Changing a minibinder against the clathrin heavy chain

The target was the clathrin heavy chain from flowering plants (Mesangiospermae).

Target sequence: MDYINRLDNFDGSDFGEIVVKAQLYEEAFAVFKKFNLNVQAVNVLLYNIQSIKRVVEFAFFVEEDAVWSLLGNAQHEAGMVDDAIELFMRLKPA

Starting binder: PSEEERIEELKEMIEELEEQIEFVKGIYELLEFILEALERKEEKGEDVEEAKEEIEEGMRESEEIEEELREEIEELEEELEEAEEELN

All structures and binding effects described here were computed, and none was measured.

The L17R variant was predicted to keep the strength of the starting design, its parent. L17, on the binder's first helix, had no steady contact with the target, whereas arginine reached target Y3, as did binder E72. These additions brought no evident benefit, and the swap was dropped.

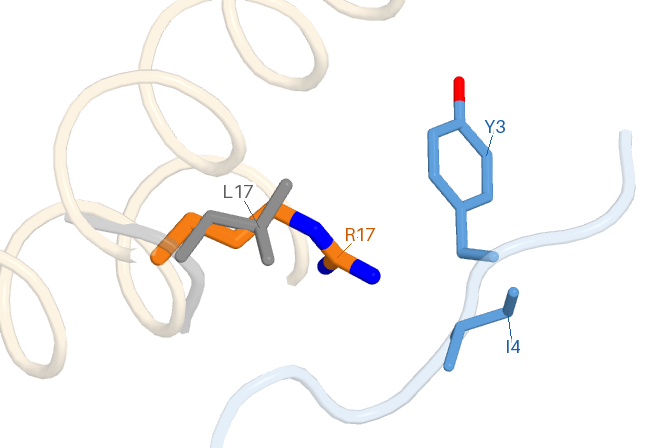
L17R beside target Y3 and I4, with the old side chain gray, the new one orange and target residues blue. Each close-up shows one of several predicted models, with close polar atoms joined by dashes; some don't hold up in repeat predictions, and the text doesn't count them.

With G26Y and E72Q together, the modelled complex stayed about as stable as before. Tyrosine lay against target K34, which glycine had only grazed. On the second helix, Q72 gave up the glutamate's salt bridge to target R6 and touched Y3 instead. Gain and loss may have cancelled, and neither swap was kept.

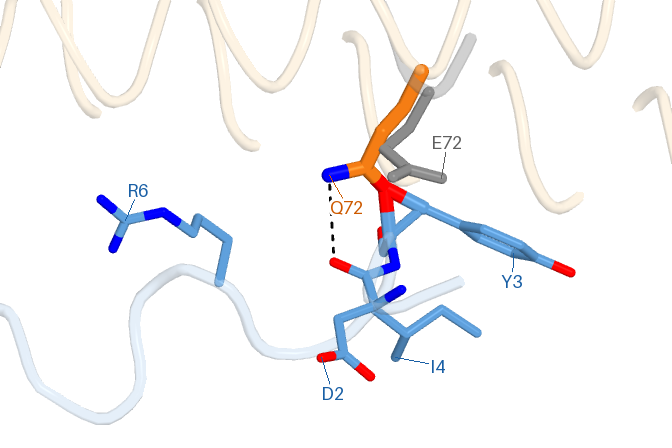
E72Q with target D2, Y3, I4 and R6.

L30W was expected to make the binder stick far less tightly. The leucine had rested on target A30 and V31, and with tryptophan no reliable bound arrangement emerged. The large, rigid ring probably could not fit where the helix ran close to the target. Leucine stayed.

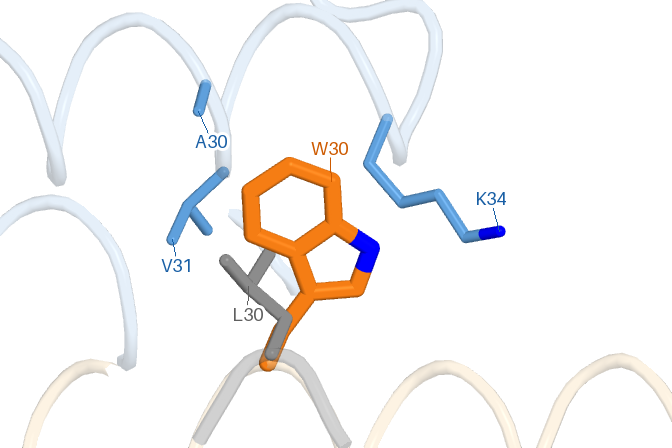
L30W with target A30, V31 and K34.

For F23W, the calculations suggested better binding. Phenylalanine, on the first helix, had touched target L7, K34 and F35. Tryptophan kept F35, reached F10 and formed a hydrogen bond to the backbone of K34, while binder E64 gained a salt bridge to target R6. The indole offers both a broad nonpolar face and an NH donor that phenylalanine lacks, which plausibly explained the gain. This variant became the parent.

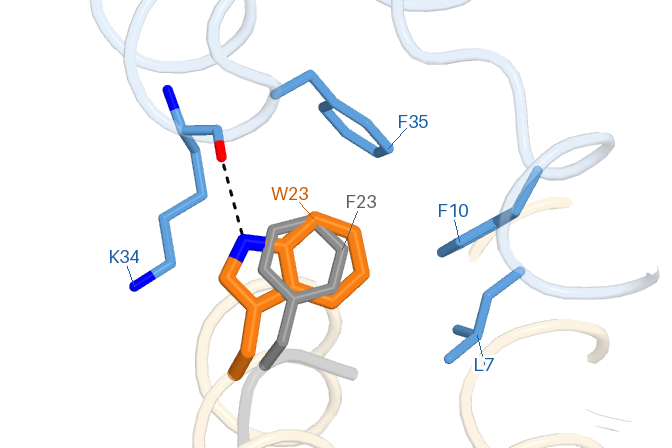
F23W with target L7, F10, K34 and F35.

The interaction made by the E54R variant was computed to be about as strong as the parent's. E54, on the second helix, lay on target F15 and I18, close to the like charge of D14. Arginine preserved both contacts and formed a salt bridge with D14. Better charge pairing did not suffice, perhaps because water weakens exposed ion pairs, and the parent was retained.

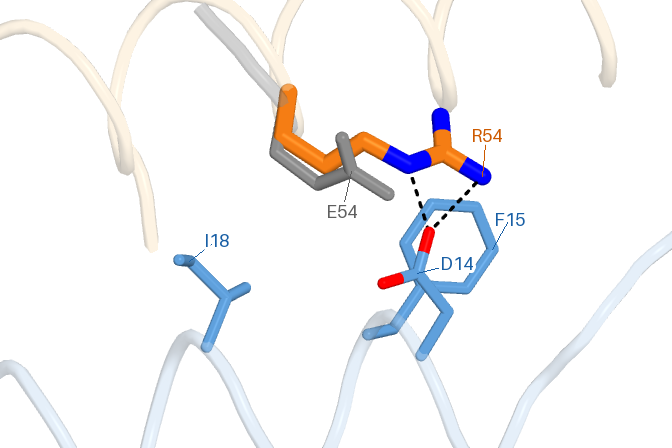
E54R with target D14, F15 and I18.

After L17A, the predicted complex held together much as before. In this parent L17 touched target Y3, and alanine was too short to do so. As neither lengthening nor trimming the side chain had mattered, position 17 appeared to contribute little. The swap was set aside.

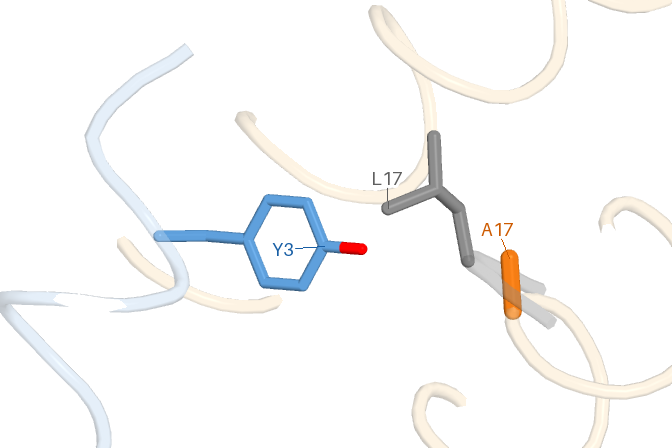
L17A beside target Y3.

Paired, M13V and E54R were expected to leave the binder sticking about as tightly. Valine touched target Y3, which methionine had not steadily done in this parent, but binder L69 and E72 lost that same residue. R54 lay on target F15 and I18, this time without the D14 salt bridge, suggesting that the pairing was not firmly fixed. The variant was not adopted.

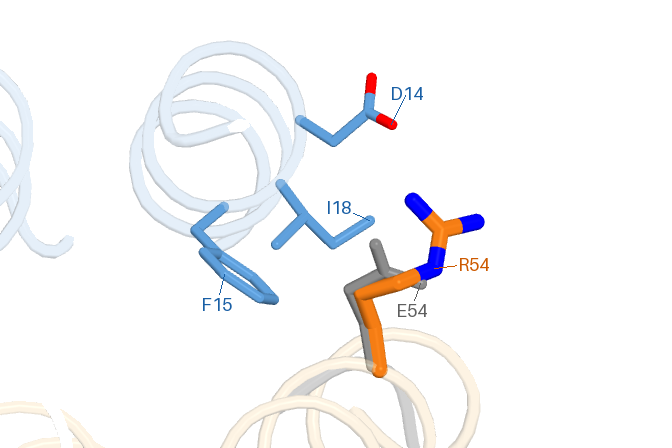
E54R with target D14, F15 and I18.

Modelling E61L with E68Q, both on the second helix, suggested essentially unchanged binding. Leucine added target N9 to the glutamate's contact with F10. Q68 lost the salt bridge to target R6 and met Y3, and binder E64 also lost its bridge to R6. Extra nonpolar contact may have offset the lost ion pairs. Neither swap went forward.

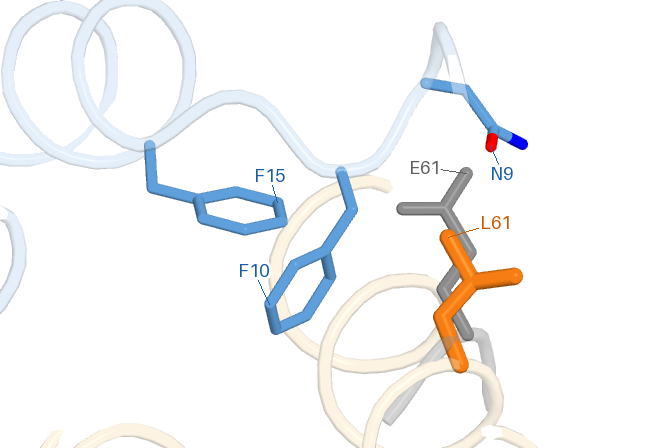
E61L with target N9, F10 and F15.

The G26K variant lost predicted strength against the parent. Like glycine, lysine made only glancing contact with target K34, and binder L17 and L69 lost their contacts with Y3. Since tyrosine had been tolerated here in an earlier pair, bulk seemed a less likely cause than a positive charge placed near K34. Glycine remained.

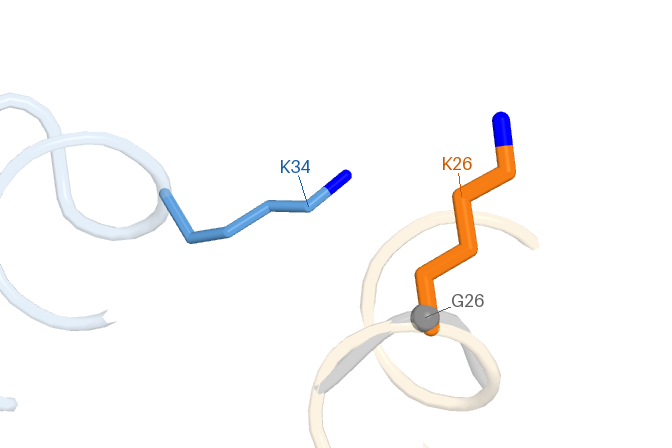
G26K beside target K34.

Owing to W23M and L69W, the modelled complex weakened greatly. Methionine touched only target L7, giving up the tryptophan's contacts with F10 and F35 and its hydrogen bond to K34. On the second helix, W69 lay on target R6 and L7, where leucine had touched Y3. Losing the indole at 23 was a plausible cause, although the swaps were not tested separately. Both were discarded.

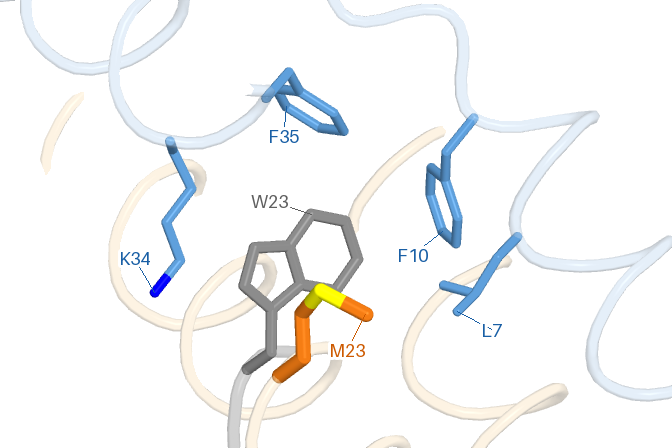
W23M with target L7, F10, K34 and F35.

I27L combined with E54R was predicted to make the binder stick more tightly. L27, on the first helix, kept the isoleucine's contacts with target F10 and F35 but released K34. R54 bridged to target D14 and stayed on F15. Binder Q20 gained hydrogen bonds to the backbone of target I4 and R6, and W23 reached L7, although some second-helix contacts were lost.

Leucine branches farther from the backbone than isoleucine and may have seated the helix better against the aromatic rings. E54R alone had been neutral and I27L was never tried alone, so the gain could have come from leucine or from the combination. The pair was carried into the new parent.

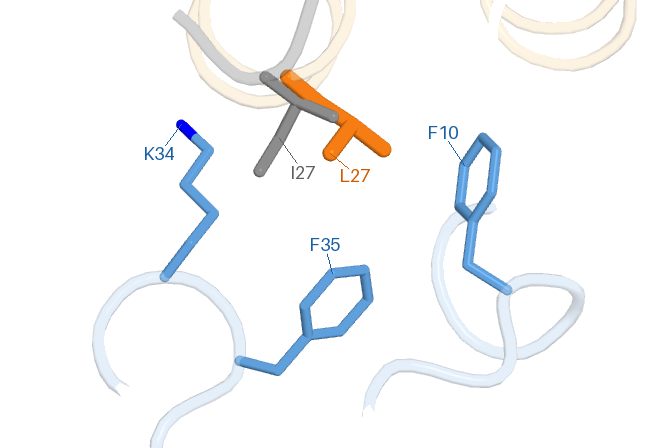
I27L with target F10, K34 and F35.

Calculations on L38D with R54H suggested much poorer binding. Binder L38 had rested on target L24, and R54 had paired with D14, but the variant yielded no dependable bound structure. Aspartate put a charge against a nonpolar side chain, while the shorter, mostly neutral histidine was a poor partner for D14. Either could have contributed, and neither was kept.

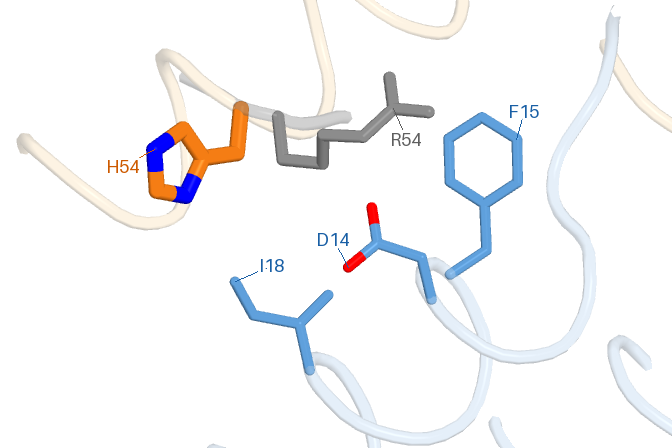
R54H laid onto the parent's pose, with target D14, F15 and I18.

The L38I variant kept roughly the parent's predicted strength. Isoleucine only brushed target L24, where leucine had packed against it. Elsewhere binder R54 gained target I18, and W23 lost its hydrogen bond to the K34 backbone. A looser nonpolar contact at 38 thus seemed tolerable, and that hydrogen bond was apparently not indispensable. Leucine was retained.

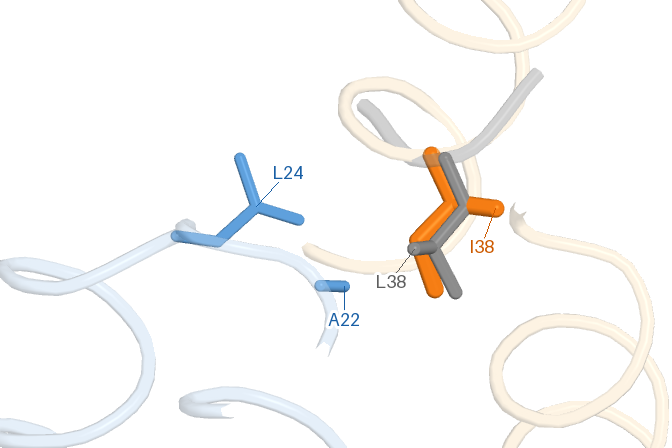
L38I with target A22 and L24.

With A37K and E72D, the computed complex stayed about as stable. Lysine touched target L24 as alanine had, presumably through its hydrocarbon stem. The shorter D72 preserved the salt bridge to target R6 and added a contact with I4. Both swaps conserved the existing interactions, and the parent stood.

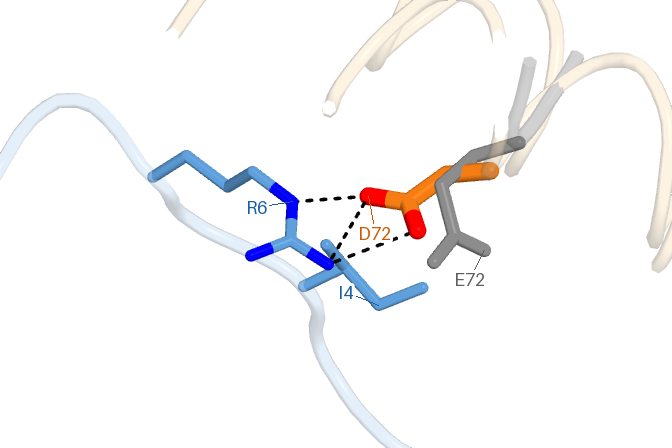
E72D with target I4 and R6.

I34R was expected to make the binder stick far less tightly. The isoleucine, on the first helix, had packed against target V19 and E27, and with arginine the complex could not be placed with confidence. Although E27 offered an opposite charge, forcing a long, charged group against V19 probably cost more than any pairing could return. The swap was dropped.

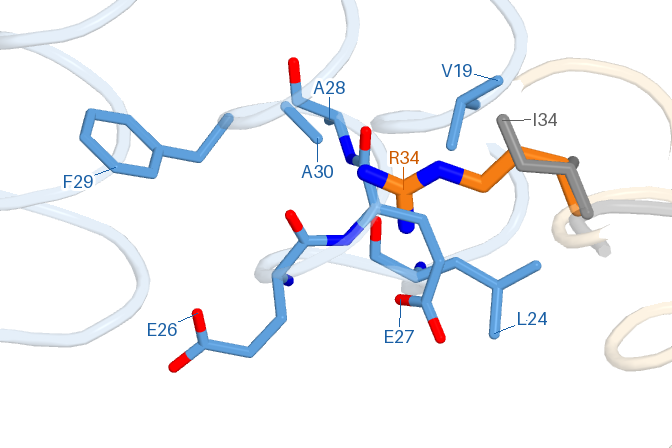
I34R laid onto the parent's pose, with nearby target residues including V19, L24, E27 and A30.

For E39L, the prediction was little or no change in binding. Neither glutamate nor leucine at this first-helix position made steady contact with the target, so the added nonpolar surface had nothing to bury itself against. Glutamate stayed.

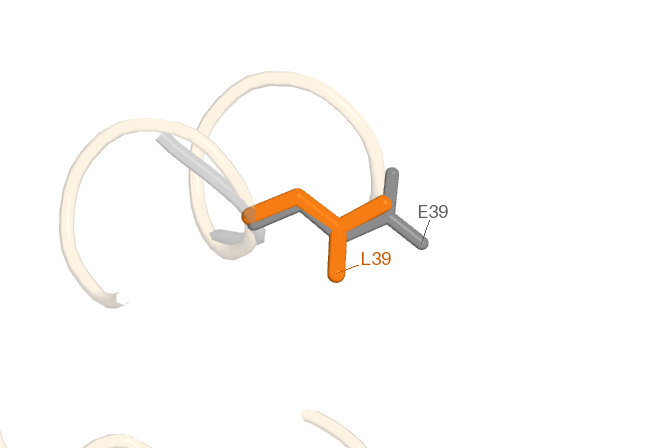
E39L, with no target residue near enough to be drawn.

The variant carrying L31F and A37K matched the parent in modelled strength. Phenylalanine lay on target F15 as leucine had, and K37 again touched L24. Binder R54 also picked up target I18. Position 31 evidently had room for a ring, but the pair offered no advantage and was not adopted.

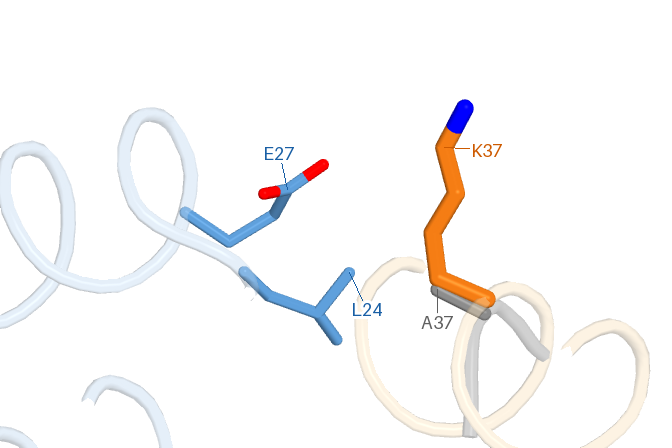
A37K with target L24 and E27.

After E61Q, the complex was predicted to hold about as well as before. Glutamate had only skimmed target F10 and F15, whereas the neutral glutamine settled against F10. Binder L31 and R54 both lost F15, though R54 gained I18. Contacts seemed to have been redistributed without net gain, and the swap was not kept.

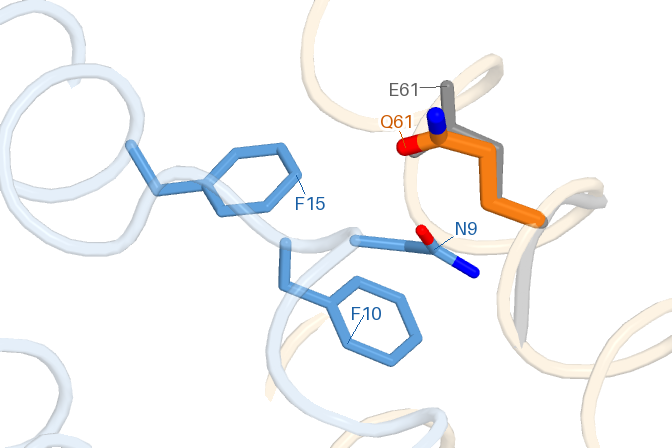
E61Q with target N9, F10 and F15.

The best design overall carried F23W, I27L and E54R. It was predicted to bind better than the starting design, with a confidently modelled interface.

Final binder: PSEEERIEELKEMIEELEEQIEWVKGLYELLEFILEALERKEEKGEDVEEAKERIEEGMRESEEIEEELREEIEELEEELEEAEEELN

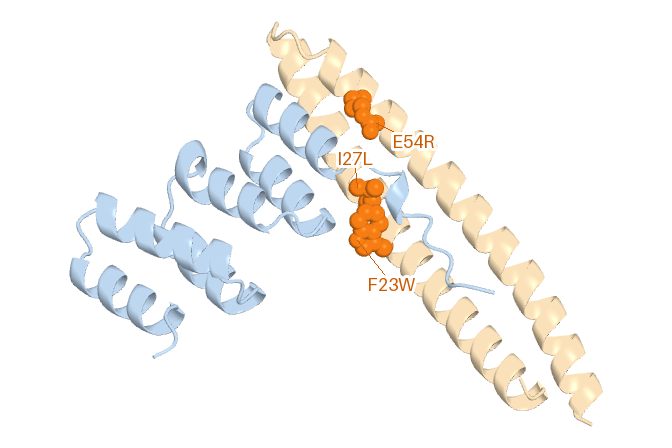
The whole final complex, with the target pale blue, the binder pale orange and side chains that differ from the start as orange spheres.

The predictions favored an interface carried mainly by nonpolar side chains on the binder's first helix. Tryptophan suited position 23, where it covered target L7, F10, K34 and F35 and hydrogen-bonded to the K34 backbone. Beside it, they favored leucine at 27 against F10 and F35, at least together with arginine at 54 facing D14. Position 30 called for a moderate aliphatic residue against target A30 and V31, and position 34 for one against V19. Leucine or phenylalanine served at 31, and leucine or isoleucine at 38.

Polar contacts bordered this strip: binder Q20 and K41 bonded to the target backbone, while E50 and E72 paired with target K21 and R6. Extra contacts around target Y3 brought no predicted gain, and binder positions 17, 37, 39, 61 and 72 tolerated the swaps tried. The predictions argued against tryptophan at 30, arginine at 34 and lysine at 26, and against the pairs W23M with L69W and L38D with R54H.